The target is a DUF551 domain-containing protein from Gammaproteobacteria.

Target sequence: MSDIFIIQSTEVFSRLSASHPSVEVWQDSEFSDDGYAYYWLVANSDGETRMLAYIRCKDGGCEQRTYDLEGDDLWIPAGTAAA

Starting nanobody (VHH) sequence: QVQLQESGGGLVMTGGSLRLSCAVSGRILSFYAMAWFRQAPGKEREFVSGMISGVSGPYSADSVKDRFTISRDKTKNTVYLQMNSLKPEDTAVYYCAAGRVTPGTRLSSPTDYSYWGQGTQVTVSS

Folding the sequences together gives this model.
């Protein structure tokens, strides 16, 4: 199952798609040494491109980047969209 | 810090081509967008074309997307704007810009870019 399909099935993707008319997945190839693939979730509408979230995937699981109280990267599960 | 310097502007006939260069000095960290903006007299600065470090494919304003192409040469630390099929309405000062990309960033918004060059004039005559 492709990362893009998995990302599109996540809670984070579902929530952003409810708030934005079109959400695309753009792969970031800059970081590939750690076994993760990296992706931006992006909204394109009204002539504007807005970056929404940063996602990494490994072994069929995906995580969203956020930050802890000290401002360091914190990766949390992207979740599974509710049925 | 990052410093940007544009070059390659000039006078060109309608239908002609120019390649703008943006020399980048200093350290660009991961998750940076690089973009070209332009400003004609009496108008607001408008987005032309951009790219994100690591992301395949550039993005461009509709008015130029078949004619202008942004690219990057990492070995020379230089960003280019190839401009083809130039029209008089392309006359403007062209600016190179760089900014950090985070959730919430608007790629076509000049306020989301922290680093700017001084600009290079492009004039397209009939």
């Amino acid at each position: 199952m492709s990362d893009i399909f998995i990302i599109q099935s996540t809670e984070v993707f579902s929530r952003l798609s409810a708030s934005h008319p079109s959400v695309e997945v753009w792969q970031d190839s800059e970081f590939s040494d750690d076994g993760y693939a990296y992706y931006w979730l992006v909204a394109n509408s009204d002539g504007e491109t807005r970056m929404l979230a940063y996602i990494r995937c490994k072994d069929g699981g995906c995580e969203q980047r956020t930050y802890d109280l000290e401002g360091d990267d914190l990766w949390i599960p992207a979740g599974t969209a509710a049925a | 810090q990052v410093q940007l310097q544009e070059s390659g502007g000039g006078l060109v006939m309608t239908g002609g081509s120019l390649r703008l260069s943006c020399a980048v000095s200093g350290r660009i960290l991961s998750f940076y967008a690089m973009a070209w903006f332009r400003q004609a007299p009496g108008k607001e600065r408008e987005f032309v074309s951009g790219m994100i470090s690591g992301v395949s494919g550039p993005y461009s304003a509709d008015s130029v997307k078949d004619r202008f192409t942004i690219s990057r040469d990492k070995t020379k630390n230089t960003v280019y704007l190839q401009m083809n099929s130039l029209k008089p309405e392309d006359t403007a000062v062209y600016y190179c810009a760089a900014g950090r990309v985070t959730p919430g960033t608007r790629l076509s918004s000049p306020t989301d870019y922290s680093y700017w060059g001084q600009g290079t004039q492009v004039t397209v005559s009939s």

All structures and binding changes described here are computational predictions, not experimental observations.

The first mutant combines F31V in the binder's CDR1 with V101I and P103S in CDR3. Binder F31 originally rests against target F31, Y54 and R65, V101 against target W40 and M51, and P103 against target W40 and A53. Predicted binding is greatly reduced, so the starting design stays. No reliable complex emerges. Disturbing both contacts with target W40 while shrinking the aromatic residue may be too much, but the effects cannot be separated.

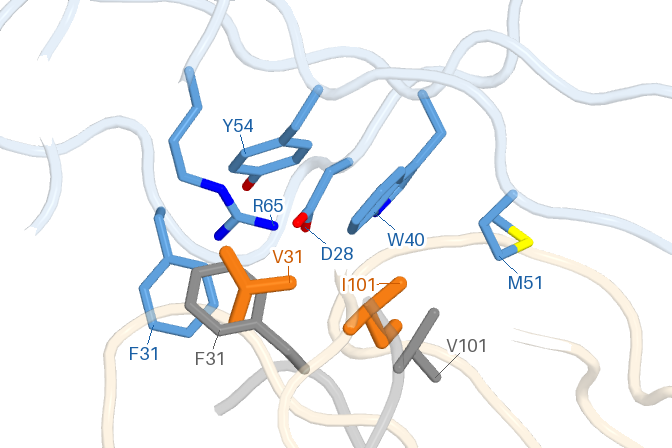
F31V and V101I near target F31, W40, M51 and Y54, with old side chains gray, new ones orange and target residues blue. Dashes in these pictures mark polar contacts in a single prediction; the description keeps to bonds found in a majority of the models.

Next come R106S and S109P in CDR3. Binder R106 lies against target E48 and the like-charged R50, while S109 only grazes E48. This mutant is predicted to bind far worse and is dropped. Its placement is uncertain, but removing the charge evidently does not suffice here. Serine may offer too little packing surface, or proline may distort the loop.

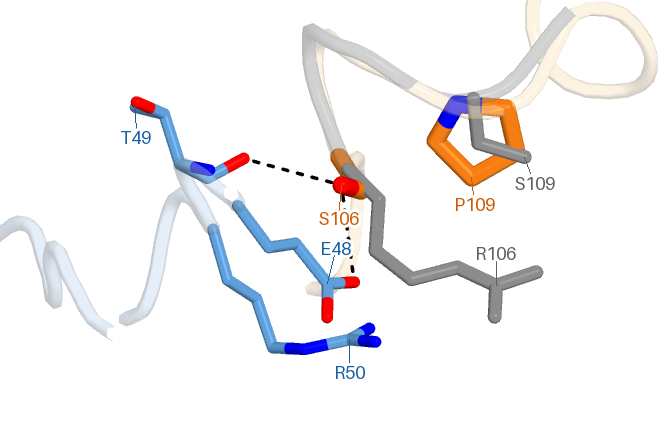
R106S and S109P beside target E48, T49 and R50.

I52V shortens a CDR2 residue that contacts target W26 and M51, and R106P replaces the arginine beside target E48 and R50. Computed binding goes down, and neither is kept. There is no dependable structure to inspect, though proline could plausibly strain the stretch where binder T105 and L107 hydrogen-bond to the target backbone.

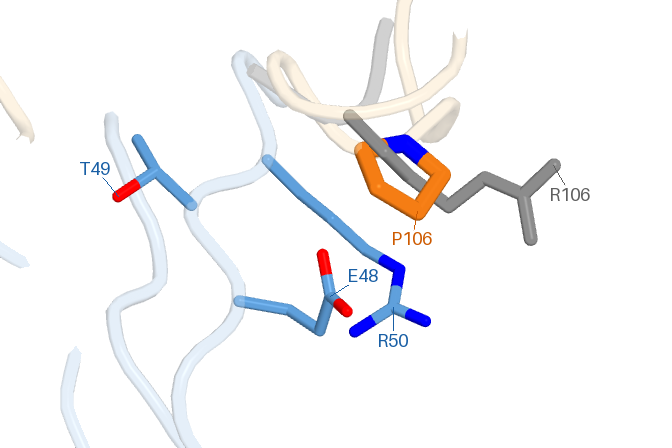
R106P with target E48, T49 and R50.

Another mutant carries F31L, R106G and L107N. Binder F31 contacts target F31, Y54 and R65, and R106 contacts target E48 and R50. L107 nestles among target W26, T49 and M51 and pairs its backbone with T49. Predicted binding falls sharply, leaving the starting design in place. The binder cannot be placed reliably, perhaps because so much packing surface is removed at once.

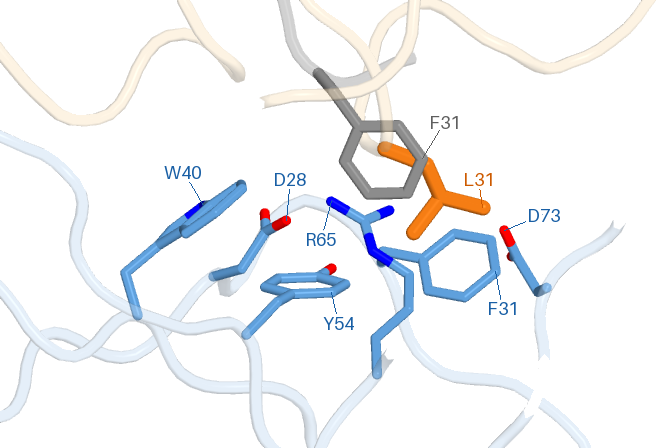
F31L among target D28, F31, W40, Y54 and R65.

L29S and F31K both alter CDR1. Binder L29 has no consistent target contact, while F31 sits against target F31, Y54 and R65. Predicted binding is greatly improved, making this the best design so far. Binder S29 still has no consistent partner, but K31 forms a salt bridge with target D28 and lies against W40. Binder V55 loses its contact with D28. Lysine probably suits this spot because its hydrocarbon stem can cover tryptophan while its charged tip reaches an acid, although L29S may also contribute.

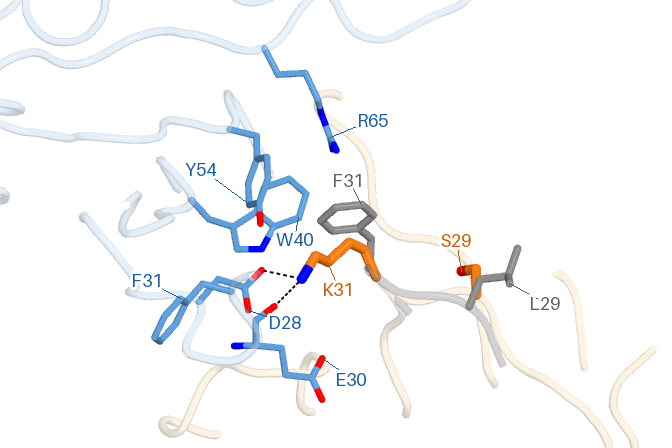
F31K and L29S with target D28, E30, W40 and Y54.

On that background, P103L and L107S are tested. Binder P103 touches target W40, L52 and A53, and L107 touches target W26, T49 and M51. Computed binding drops steeply, and the pair is discarded. With no trustworthy complex, one can only infer that the loop misses proline's rigidity, leucine's hydrophobic bulk, or both.

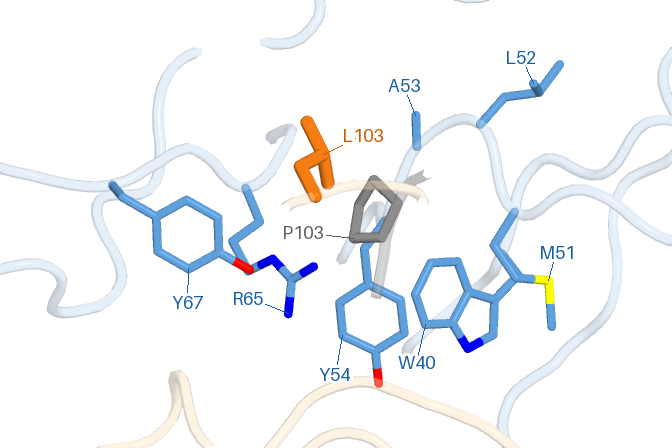
P103L near target W40, L52, A53 and Y54.

K31I replaces the lysine that engages target D28 and W40, and V55G removes a CDR2 side chain resting on target W26. The mutant is predicted to bind much worse and is set aside. Its binding geometry is unresolved, but isoleucine cannot form a salt bridge and glycine has no side chain to cover tryptophan, so either could be responsible.

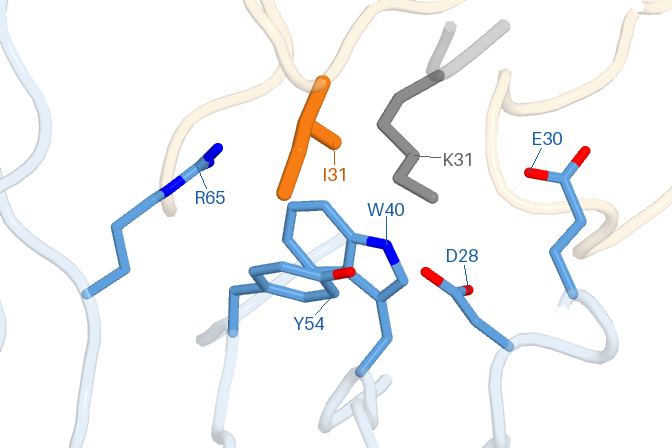
K31I with target D28, E30, W40 and Y54.

V55G appears again, now with G54P. Binder G54 makes a backbone hydrogen bond with target S29, next to the contact between V55 and target W26. Predicted binding is strongly reduced, and both substitutions are rejected. No convincing arrangement is found. Proline lacks an amide hydrogen and restricts backbone angles, which may upset this turn on top of any cost of losing valine.

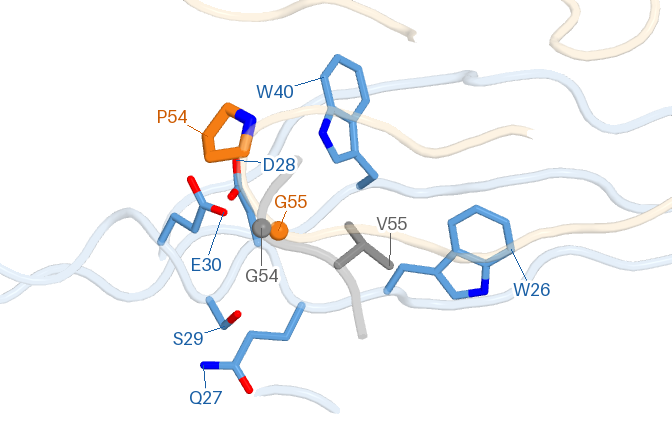
G54P and V55G beside target W26, D28, S29 and E30.

S53L and L107F each enlarge a side chain. Binder S53 only brushes target D28 and E30, whereas L107 fits against target W26, T49 and M51. Computed binding goes far down, so neither carries forward. The complex is too uncertain to show why. Phenylalanine may crowd the leucine site, or the new L53 may sit poorly beside two acids.

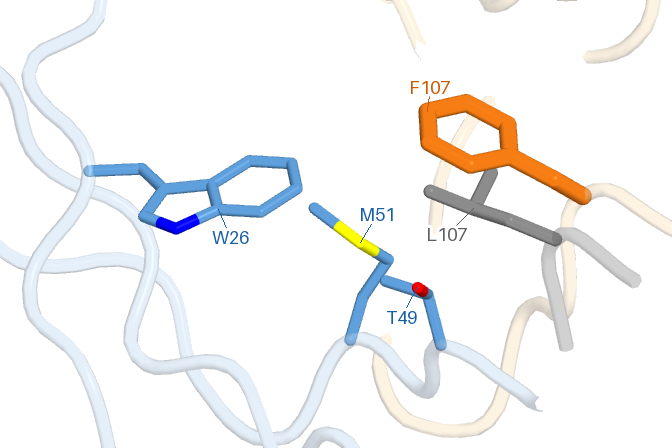
L107F with target W26, T49 and M51.

The next mutant pairs V55N with R100M. Binder V55 leans on target W26, and R100 makes marginal contact with target Y67. It is predicted to bind far worse than the best design so far and is dropped. No clear binding mode results. Polar asparagine may be a poor partner for the tryptophan, though R100 could matter in ways its sparse contact does not reveal.

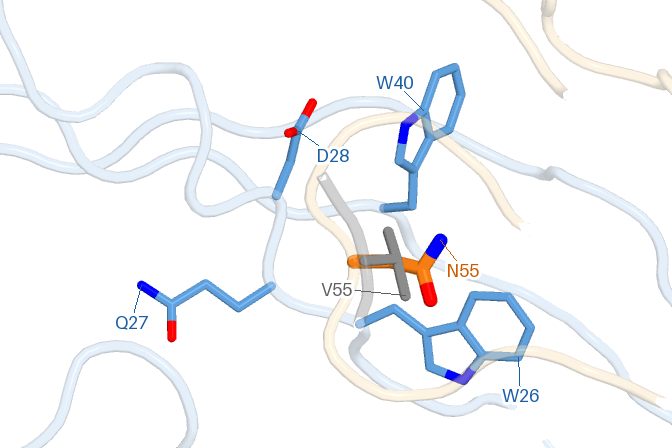
V55N near target W26, Q27 and D28.

S30F, R106V and S108D come together. Binder S30 skims target E30, R106 lies against target E48 and R50, and S108 hydrogen-bonds to the backbone of target G47. Predicted binding is improved, and all three are kept. V106 preserves the packing without putting a positive charge beside R50. D108 contacts target E48 and hydrogen-bonds to the backbone of E48 and T49. Binder F30 finds no consistent partner, while binder Y59 now touches target W26. Less repulsion and better backbone bonding are both plausible contributors.

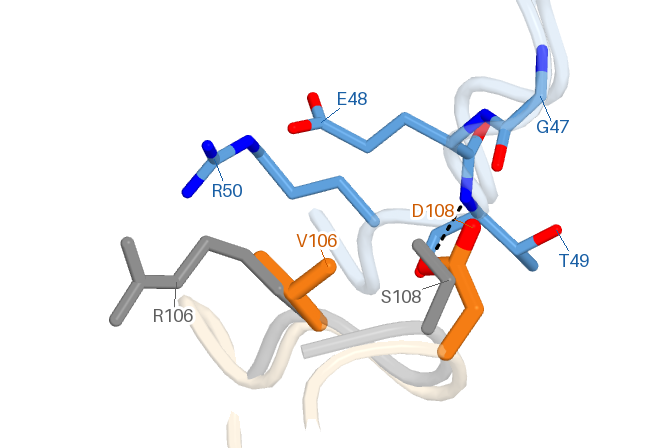
R106V and S108D along target G47, E48, T49 and R50.

K31H and V55F are made on this new design, where binder K31 forms salt bridges with target D28 and E30 and touches W40, and V55 contacts target W26 and D28. Computed binding goes down sharply, so both are discarded. H31 hydrogen-bonds to target D28 and Y54 and meets F31, W40 and Y54, while F55 retains only W26. Binder G54 gains hydrogen bonds, and binder R72 pairs with target E30. These additions apparently cannot offset losing the lysine's salt bridges, enlarging residue 55, or both.

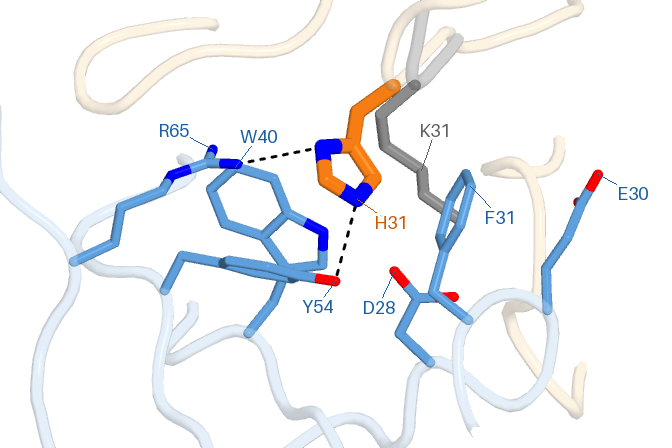
K31H among target D28, E30, F31, W40 and Y54.

Then come K31M, T102V and D108S. Binder K31 engages target D28, E30 and W40, T102 lightly touches target W40 and M51, and D108 bonds to the backbone of target E48 and T49. The mutant is predicted to bind much worse and is not kept. M31 contacts target F31, W40 and Y54 but makes no salt bridges. V102 remains peripheral, S108 only grazes target G47 and E48, and binder L107 loses target W26. The missing polar interactions at 31 and 108 are the likeliest explanation.

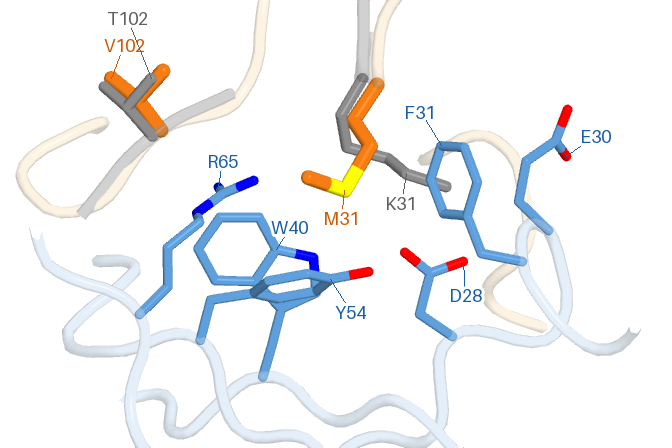
K31M and T102V with target D28, E30, F31, W40 and Y54.

F30E and T102E introduce two acids. Binder F30 has no lasting target contact, and T102 sits at the fringe of target W40 and M51. Computed binding goes up, and this becomes the best design so far. Binder E30 forms a salt bridge with target R65, and K31 adds a hydrogen bond to target Y54. E102 stays at the fringe. The new charge pair is an attractive explanation, but neither substitution is tested alone.

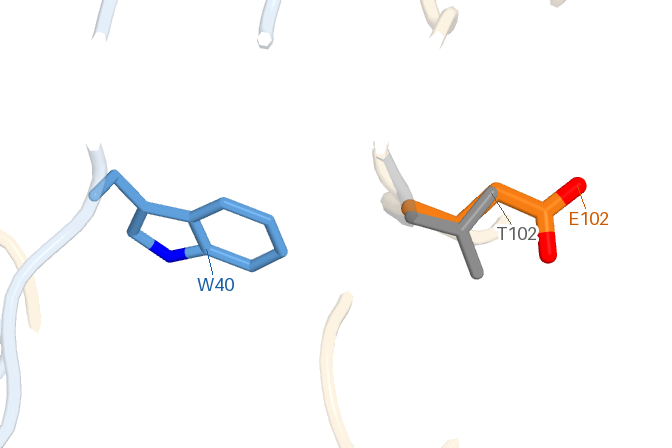
T102E beside target W40.

K31F and V106R restore two starting residues. Binder K31 currently reaches target D28, E30, W40 and Y54, and V106 rests on target E48 and R50. Predicted binding is greatly reduced, so lysine and valine stay. Binder F31 has no stable contact, and P103 loses target L52. R106 gains a salt bridge with E48 but again sits close to R50. Binder V55 and K74 pick up target D28 and E30, respectively. Losing the K31 interactions and restoring the repulsion probably outweigh these gains.

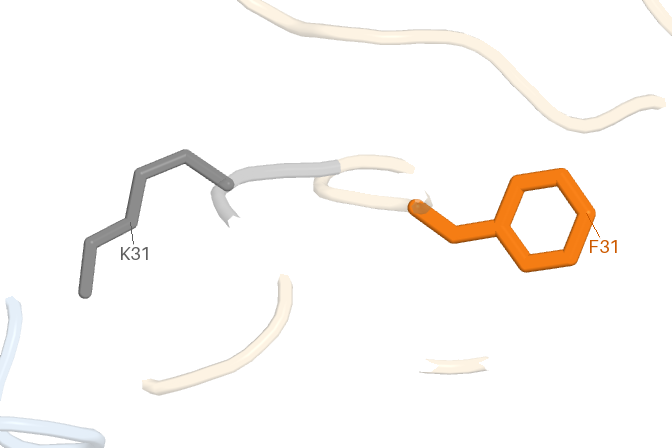
K31F, with the old binder laid onto the new pose and no target residue close enough to be drawn.

I52F, G54L and V106Y all add bulk. Binder I52 contacts target W26 and M51, G54 bonds to the backbone of target S29, and V106 contacts target E48 and R50. Computed binding falls a long way, and the mutant is dropped. Crowding is a reasonable guess, but there is no credible complex in which to locate it.

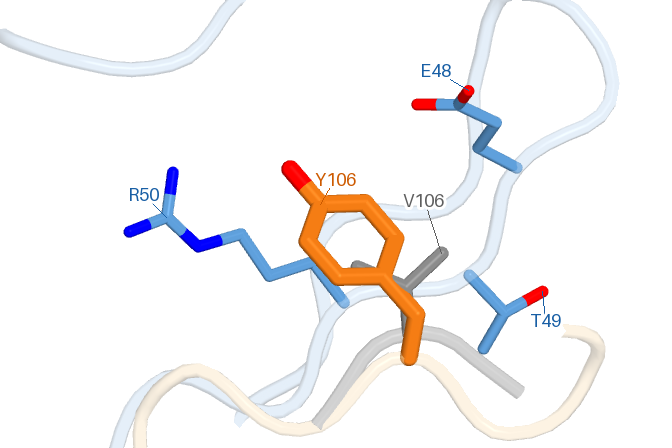
V106Y near target E48, T49 and R50.

G54L is also tried with V106T, changing the glycine bonded to target S29 and the valine against target E48 and R50. This pair is predicted to bind far worse and is rejected. L54 loses the hydrogen bond, and T106 keeps only E48. Binder K31 leaves target D28, W40 and Y54, pairing with target D73 close to the like-charged R65. This suggests that changes in CDR2 or CDR3 can shift the binder enough to disrupt CDR1's contacts.

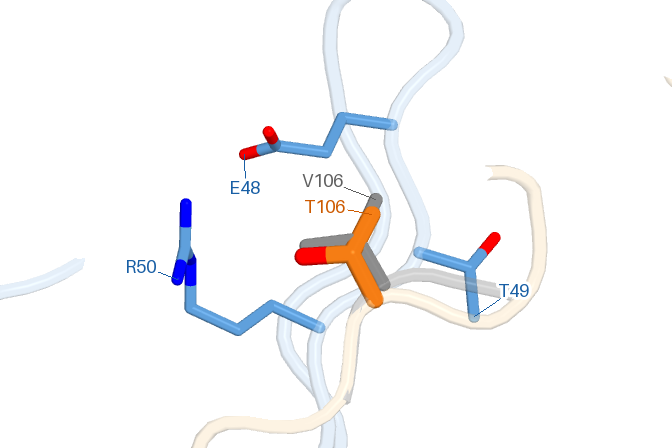
V106T with target E48, T49 and R50.

V101I and P103I alter the two CDR3 residues that rest on target W40. V101 also touches target M51, and P103 touches target L52 and A53. Predicted binding is reduced, so neither is adopted. I101 keeps the same partners, whereas I103 contacts target A53 and Y54 and gives up W40 and L52. That points toward the proline replacement, without proving it.

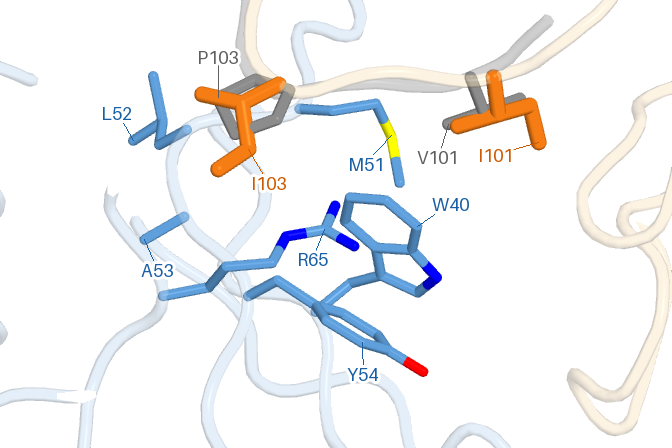
P103I and V101I among target W40, M51, L52, A53 and Y54.

V106G is paired with D108F. Binder V106 lies on target E48 and R50, while D108 touches E48 and hydrogen-bonds to the backbone of target T49. Computed binding goes down, and the mutant is set aside. G106 makes only glancing contact. F108 spreads over target G47, E48 and T49 and makes a backbone hydrogen bond to E48, but the bond to T49 is gone. The ring's extra surface seemingly fails to make up for the losses.

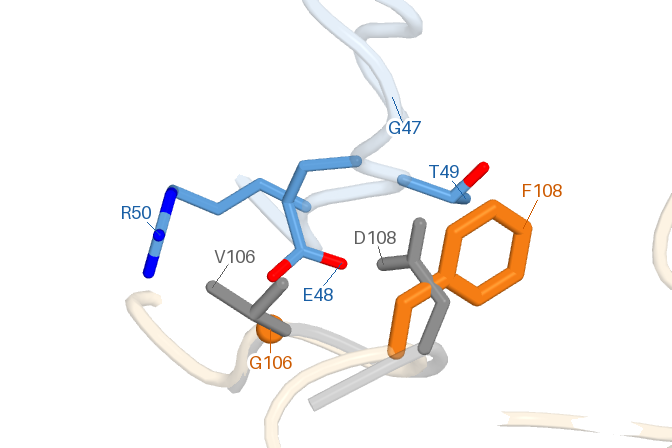
D108F and V106G along target G47, E48, T49 and R50.

The best design overall is the one obtained with F30E and T102E. It differs from the start by L29S, S30E, F31K, T102E, R106V and S108D, and is predicted to bind far better, with a confidently modelled interface.

Final sequence: QVQLQESGGGLVMTGGSLRLSCAVSGRISEKYAMAWFRQAPGKEREFVSGMISGVSGPYSADSVKDRFTISRDKTKNTVYLQMNSLKPEDTAVYYCAAGRVEPGTVLDSPTDYSYWGQGTQVTVSS

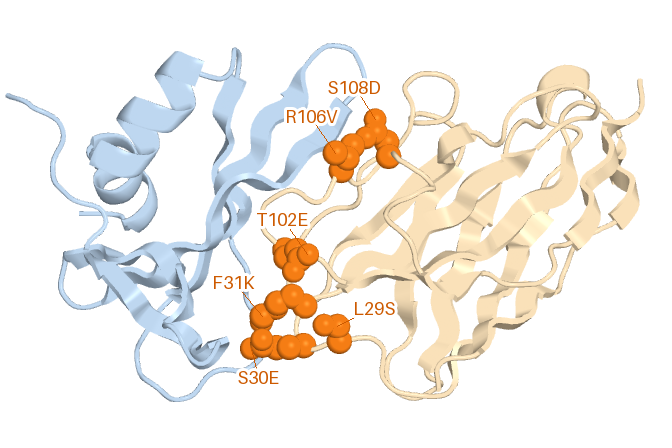
The whole final complex, with the target pale blue, the binder pale orange and side chains that differ from the start as orange spheres.

For this target, the predictions favor complementary charges in CDR1. Lysine at binder position 31 reaches target D28 and E30, lies against W40 and hydrogen-bonds to Y54, and every mutant that replaces it is predicted to bind far worse. Glutamate at binder position 30 pairs with target R65.

In CDR2 and CDR3, they favor moderately sized hydrophobic side chains around target W26, W40 and M51, supplied by binder I52, V55, V101, P103 and L107. Backbone pairing accompanies this packing: binder G54 bonds to target S29, G104 and T105 to target M51, and L107 to target T49. Valine at binder position 106 covers target E48 and R50 without charge repulsion, and aspartate at 108 engages the nearby target backbone.

The predictions argue against replacing G54 or P103, putting aromatic residues at 52, 55 or 107, making 55 or 107 small or polar, and either restoring arginine or removing the side chain at 106. Since every mutant carries several substitutions, these preferences are better supported in combination than one position at a time.